The target was a glutathione S-transferase C-terminal domain-containing protein from Rhizobiaceae.

Target sequence: MRLREILSQRFRWVASRLEGDFLFGGRFTGADAFLYVMLRWAAMVGLETPGIFEAFVEAVESRSAVKAVLAAEELQPLYAAASPLPAT

Starting minibinder sequence: MTLEEAKKILAEIVDLPVEVTEDMMPWEAAAKLARILIAQVRDLGENETADKMEEILRKAKEENAREQPGGGKRVSKRILRRIFRELLAQL

The predicted pose of the binder on its target:
């Protein structure tokens, strides 16, 4: 099944539609919030997403509400260099 | 682009993560994704929308618990797809 390749193609297509930091330029909206969640879901299933989303994700995760909810959910930033749980 | 155009693109994406999810997803993993979305919507000041999204998640949890063995610890692809389609529709 080549569904993973189709999904990656769809993400590249979305990435080409970014107008600056977000889908509508510098204005963050609910559509950006939904896209971010789709990217996290893709990572959960082991799908590589295009590297051009790194700037988008950084912009989303710079928002204090996003930092707060990720902390509450015990999640790391999506593309962070591994920030492993203490190995001890 | 317009909000409606963005929602059409996102609708085309939402079905594919469900289809590539090879096993039934833990309910709590799906719920975390939904809560990340809801928190951001609430931060935008859309509290009524966020409340509707929380109700969508609550109803889906109850339905999933009725349908899935083990009290709904896992979520079916059908319910998973519906959750995120309904969340997208609130935007």
């Amino acid at each position: 099944m080549r569904l993973r390749e189709i999904l990656s193609q769809r993400f590249r297509w979305v990435a080409s539609r970014l107008e600056g930091d977000f889908l509508f330029g510098g204005r963050f909206t609910g559509a950006d919030a939904f896209l971010y969640v789709m990217l996290r879901w893709a990572a959960m299933v082991g799908l590589e997403t295009p590297g051009i989303f790194e700037a988008f994700v950084e912009a989303v995760e710079s928002r204090s509400a996003v930092k707060a909810v990720l902390a509450a959910e015990e999640l790391q930033p999506l593309y962070a260099a591994a920030s492993p749980l203490p190995a001890t | 682009m317009t909000l409606e155009e963005a929602k059409k693109i996102l609708a085309e994406i939402v079905d594919l993560p469900v289809e590539v999810t090879e096993d039934m997803m833990p309910w709590e993993a799906a719920a975390k994704l939904a809560r990340i979305l809801i928190a951001q919507v609430r931060d935008l000041g859309e509290n009524e929308t966020a409340d509707k999204m929380e109700e969508i998640l609550r109803k889906a949890k109850e339905e999933n618990a009725r349908e899935q063995p083990g009290g709904g610890k896992r979520v079916s692809k059908r319910i998973l797809r519906r959750i995120f389609r309904e969340l997208l529709a609130q935007l």

All structures and binding effects described here, however plausible, were computed rather than measured.

When V18A and F84Q were introduced into the binder in the first step, predicted binding improved. Val18, in the first helix, had rested against target Trp41, whereas Ala18 made no steady contact. Phe84, in the fourth helix, had met target Phe34, Met38 and Trp41, which Gln84 only grazed. Smaller side chains may have relieved crowding around Trp41, but neither mutation could be credited alone. Both were carried forward in the new incumbent.

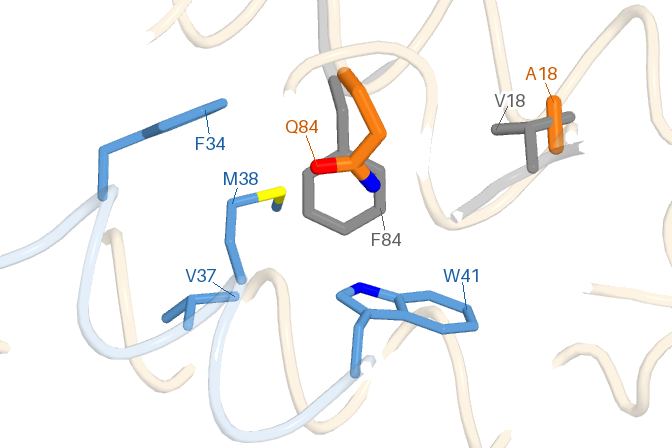
V18A and F84Q near target Phe34, Val37, Met38 and Trp41, with old side chains in gray, new ones in orange and target residues in blue. Here and below, any dashes link polar atoms that lie close in one sampled model; some don't hold up in repeat predictions, and the text doesn't count them.

Carrying L33V, the modelled complex appeared less stable than the incumbent. Leu33, in the binder's second helix, had lain against target Arg40, Trp41 and Met44. Valine kept the first two and touched Val37, but lost Met44, suggesting that leucine's length was needed to span this largely nonpolar patch. The mutation was dropped.

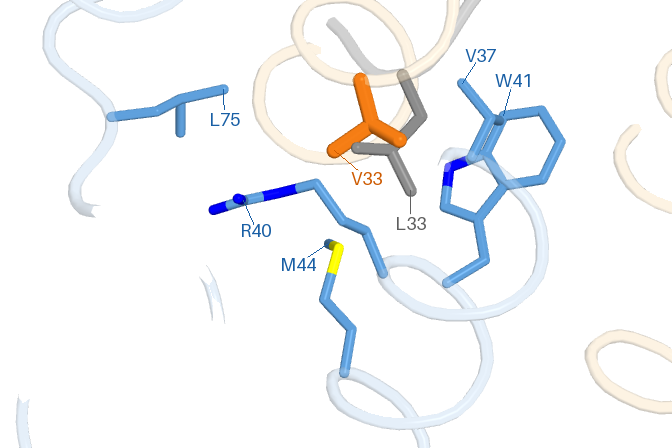
L33V with target Val37, Arg40, Trp41, Met44 and Leu75.

Predicted binding under M25R was essentially preserved. Met25, in a binder loop, had contacted target Trp41 and Met44, while arginine only brushed Met44. The methionine contacts therefore seemed to contribute little, and the incumbent was retained.

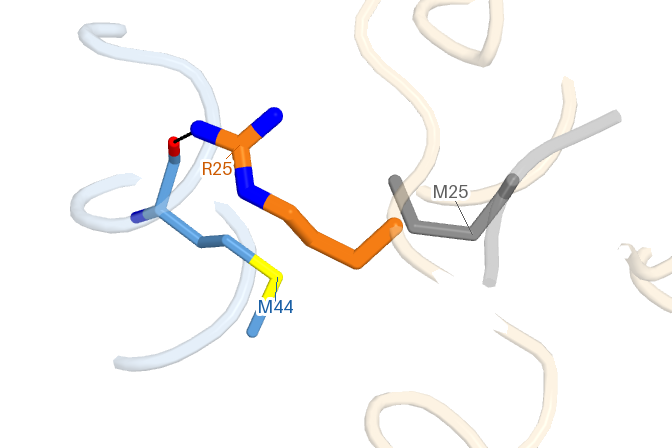
M25R beside target Met44, with the old binder superimposed on the new pose.

Given I36V, the binder was expected to bind the target worse. At this second-helix position, both isoleucine and valine touched target Tyr36, Val37, Val69 and Leu70, so their partners did not explain the difference. Valine, one carbon smaller, may have filled the hydrophobic site less completely, and binder Leu16 and Met25 also lost contact with target Trp41. Ile36 was kept.

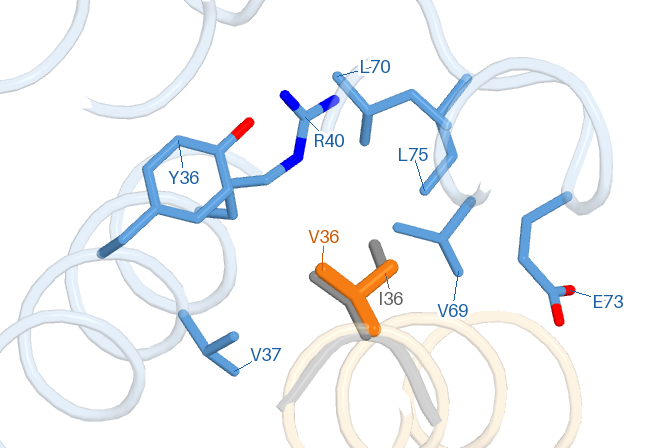
I36V among target Tyr36, Val37, Val69 and Leu70.

With P17S introduced, computed binding improved. Pro17, within the binder's first helix, had touched target Met38 and Trp41. Serine retained only Trp41, but binder Val14 gained Met38, Ile13 gained target Leu7, and Leu3 gained target Phe24, while some other contacts were lost. Proline lacks the amide hydrogen needed for helical hydrogen bonding, so its removal may have let the helix settle more favorably against the target. This design became the incumbent.

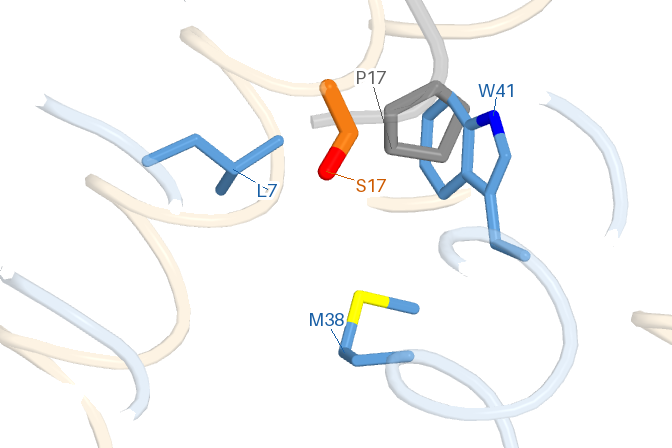
P17S near target Leu7, Met38 and Trp41.

The complex carrying L10R and L88S was predicted to be less stable than the incumbent. Binder Leu10, in the first helix, had contacted target Phe34 and Leu35, and arginine kept only Phe34. At position 88, in the fourth helix, serine still touched Phe34 as leucine had. Replacing leucines with charged and polar groups probably suited this hydrophobic surface poorly, although the two effects could not be separated. Neither mutation was kept.

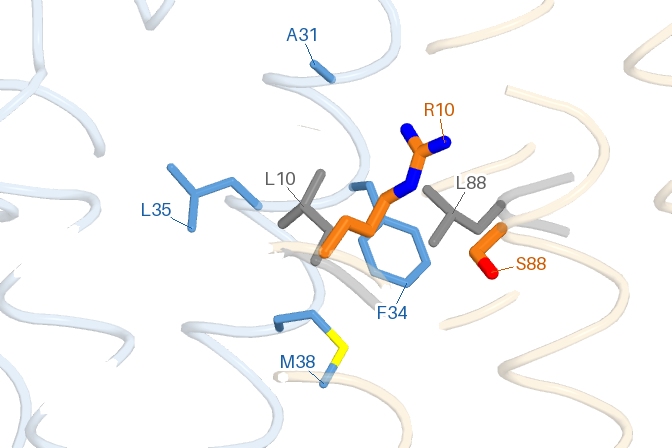
L10R and L88S with target Ala31, Phe34, Leu35 and Met38.

Under L44Q and L91V, modelled binding stayed about the same. Leu44, in the binder's second helix, had rested on target Phe28 and Thr29. Glutamine lost Thr29 but stayed against Phe28 and formed a hydrogen bond to its backbone, a possible compensation. At the binder's C-terminus, Val91 kept leucine's contact with target Gly30 but not with Phe34. The incumbent stood.

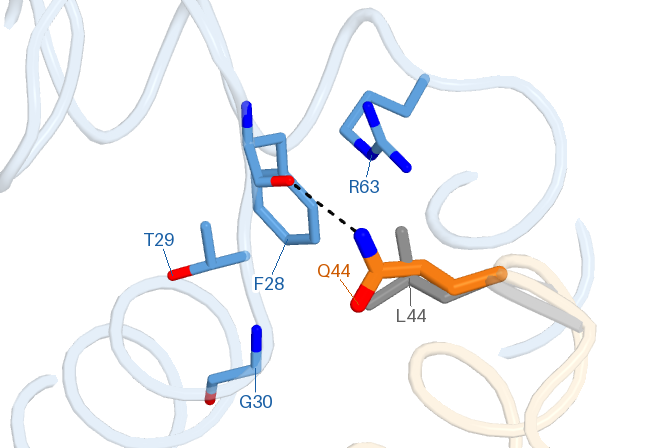
L44Q beside target Phe28, Thr29, Gly30 and Arg63.

When given T21F and R35W, the binder was predicted to bind worse. Thr21, in the first helix, had hydrogen-bonded to target Trp41 and touched Val45. Phenylalanine contacted both, as well as Leu7 and Ala42, but could not keep the hydrogen bond. In the second helix, Arg35 had formed a salt bridge with target Glu73, whereas tryptophan only skimmed Glu73 and Val69. The added nonpolar contact apparently did not repay the lost polar interactions, and the pair was rejected.

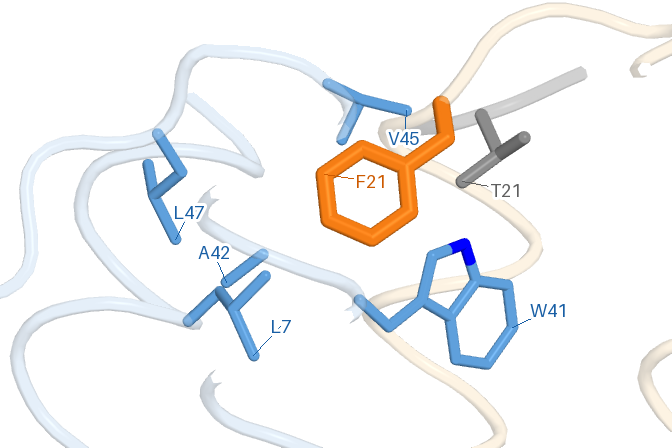
T21F with target Leu7, Trp41, Ala42, Val45 and Leu47.

Introducing L80A left predicted binding about the same. Leu80, in the binder's fourth helix, had leaned on target Trp41, which alanine scarcely reached, and binder Met25 also lost target Met44. With other binder residues still surrounding Trp41, the leucine appeared dispensable. The incumbent was unchanged.

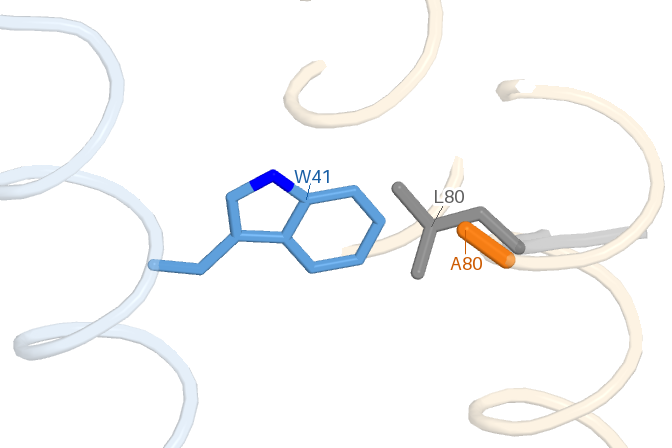
L80A next to target Trp41.

Carrying L3S, the computed complex appeared as stable as the incumbent. Binder Leu3, near the start of the first helix, had contacted target Phe24, and serine made only marginal contact. This interaction seemed to add little, and the mutation was not adopted.

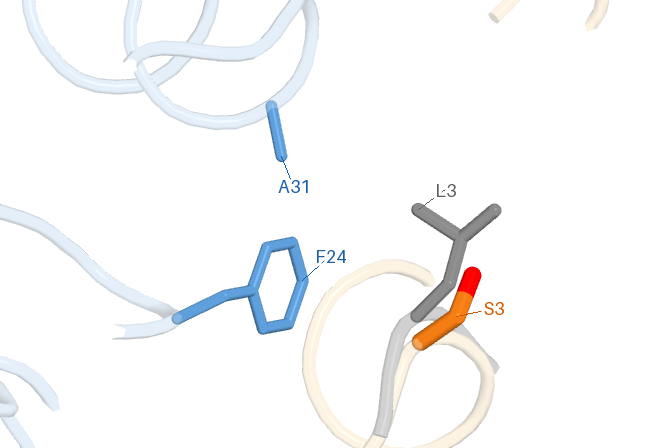
L3S near target Phe24 and Ala31.

Predicted binding under Q40W was impaired. Gln40, in the binder's second helix, had touched target Ala33 and Val66. Tryptophan kept these, added Tyr36, Val69 and Leu70, and hydrogen-bonded to the backbone of Ala65. However, binder Asp43 lost its salt bridge with target Arg63, binder Leu33 lost target Arg40, and binder Ile36 lost target Tyr36. The bulky ring probably made its contacts at its neighbors' expense, and Gln40 was retained.

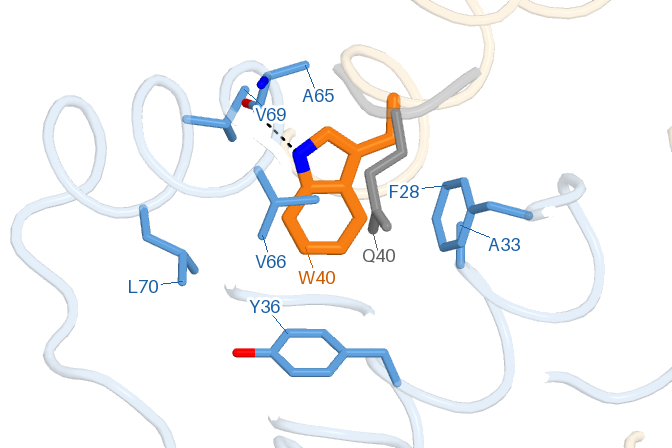
Q40W among target Ala33, Tyr36, Ala65, Val66, Val69 and Leu70.

Given L44A and L88D, the binder was likely to bind worse, according to the prediction. Ala44 kept target Phe28 but lost Thr29, and Asp88 made no steady contact where leucine had met target Phe34. Binder Ala18, which touched target Trp41 in the incumbent, lost that contact, as did Gln84. Since position 44 had tolerated glutamine, reduced cover of Phe34 was a plausible cause, but alanine also lacked glutamine's hydrogen bond. Both mutations were discarded.

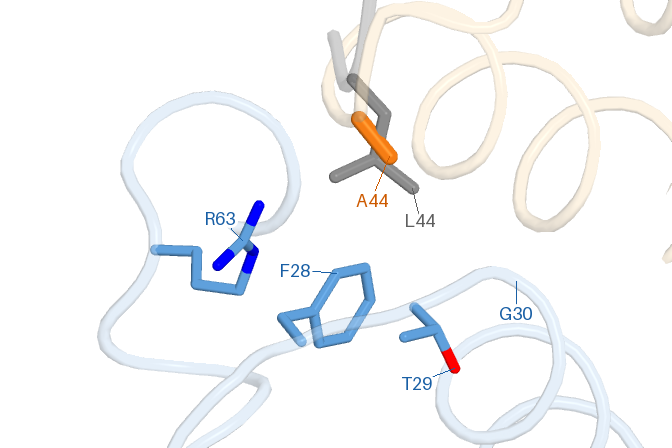
L44A beside target Phe28, Thr29, Gly30 and Arg63.

When L10M and L88A were introduced, modelled binding weakened. Met10 kept target Phe34 and Leu35 and added Val14, and Ala88 still touched Phe34. Elsewhere, binder Leu3 lost target Phe24 and binder Val14 lost target Met38. Both replacements were nonpolar, so leucine's size or shape at one or both positions probably mattered in addition to its hydrophobicity. The incumbent was retained.

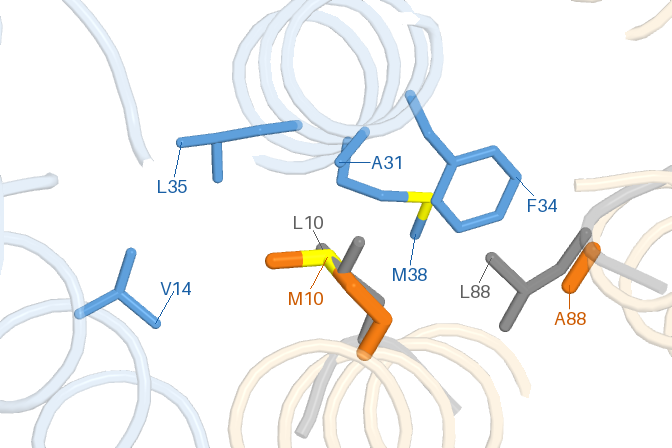
L10M and L88A with target Val14, Ala31, Phe34, Leu35 and Met38.

Carrying L10E and L37R, the predicted complex appeared far less stable than the incumbent. Glu10 kept target Phe34 but lost Leu35. Leu37, in the binder's second helix, had sat against target Ala33 and Phe34, whereas arginine lay against Phe34 and Val37. Neither charge gained a salt bridge with the target, so the cost of shedding water against a nonpolar surface probably went unpaid. The pair was rejected.

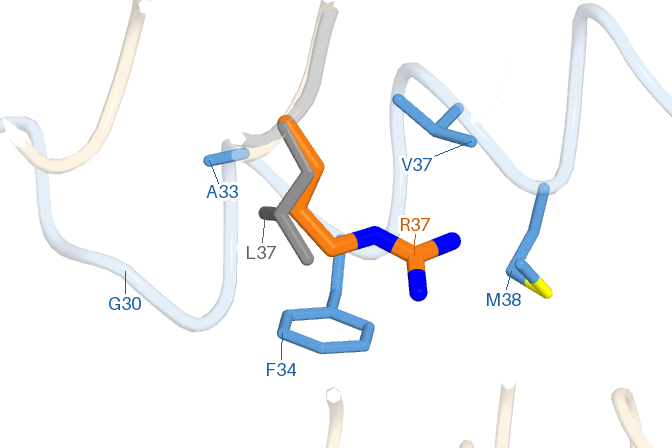
L37R with target Gly30, Ala33, Phe34, Val37 and Met38.

Computed binding under L3A and E19D was essentially preserved. Like serine before it, alanine at binder position 3 hardly reached target Phe24. At position 19, also in the first helix, glutamate and aspartate each only grazed target Leu3. Both positions seemed peripheral, and neither mutation was carried forward.

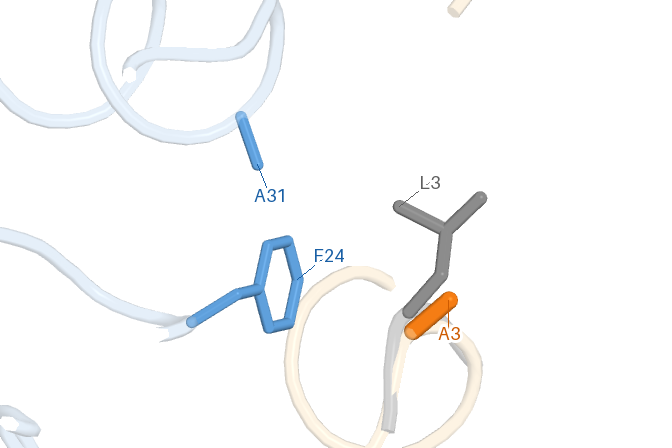
L3A near target Phe24 and Ala31.

When given A18R and L87K, the binder was expected to bind far worse. Ala18 had touched target Trp41, but arginine found no steady partner. Lys87, in the fourth helix, pressed against target Gly30 and Phe34, where leucine had only brushed Phe34. Binder Leu37 lost Phe34, and binder Val14 lost target Met38. Lysine may have intruded on the hydrophobic patch, or arginine may have been too large for a site that had accommodated valine and alanine. Neither was kept.

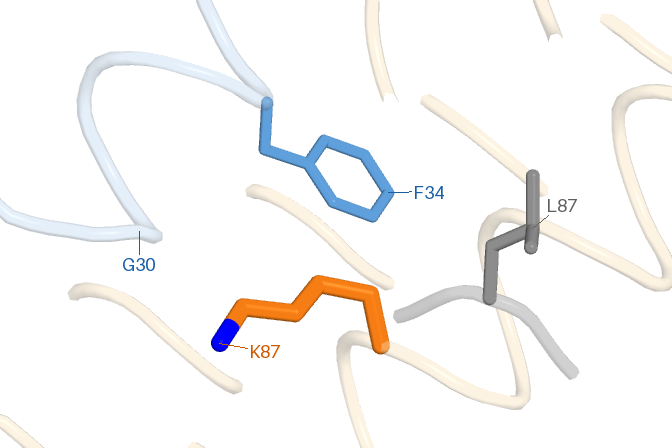
L87K beside target Gly30 and Phe34.

The best design overall was the incumbent from the fifth step, which combined P17S, V18A and F84Q and was predicted to bind far better than the starting binder.

Final sequence: MTLEEAKKILAEIVDLSAEVTEDMMPWEAAAKLARILIAQVRDLGENETADKMEEILRKAKEENAREQPGGGKRVSKRILRRIQRELLAQL

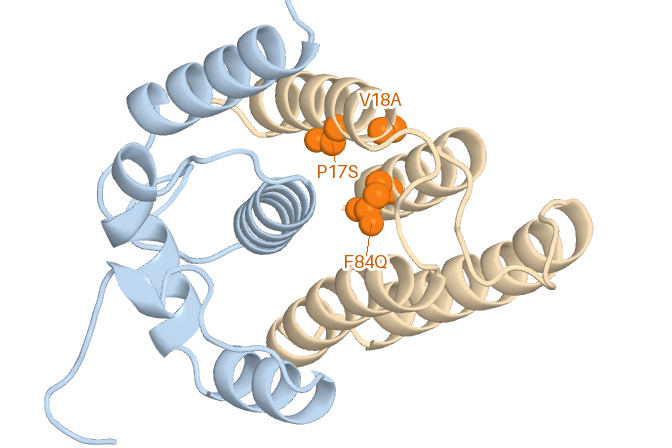
The whole final complex, with the target in pale blue, the binder in pale orange and side chains that differ from the start as orange spheres.

Taken together, the predictions favored a closely fitted hydrophobic interface around target Phe34, Val37, Met38 and Trp41. Binder Leu33 and Ile36 had the clearest support, since shortening either to valine weakened predicted binding. Leucine also appeared preferable at binder positions 10, 37 and 88, around target Phe34, although these were changed only in pairs. Ile13 and Val14 covered target Met38 but were never varied. Near target Trp41, the predictions favored serine over proline at binder position 17, and Ala18 together with Gln84 over their larger, hydrophobic predecessors.

The favored design also kept polar partners: binder Thr21 for target Trp41, Arg35 for Glu73, and Asp43 for Arg63, though none was tested alone. Binder positions 3, 19, 25, 44, 80 and 91 tolerated at least one substitution without a predicted gain. The predictions argued against unpaired charges near target Phe34, against shortening the central aliphatic side chains, and against replacing binder Gln40 with a large ring that added contacts while disrupting those around it.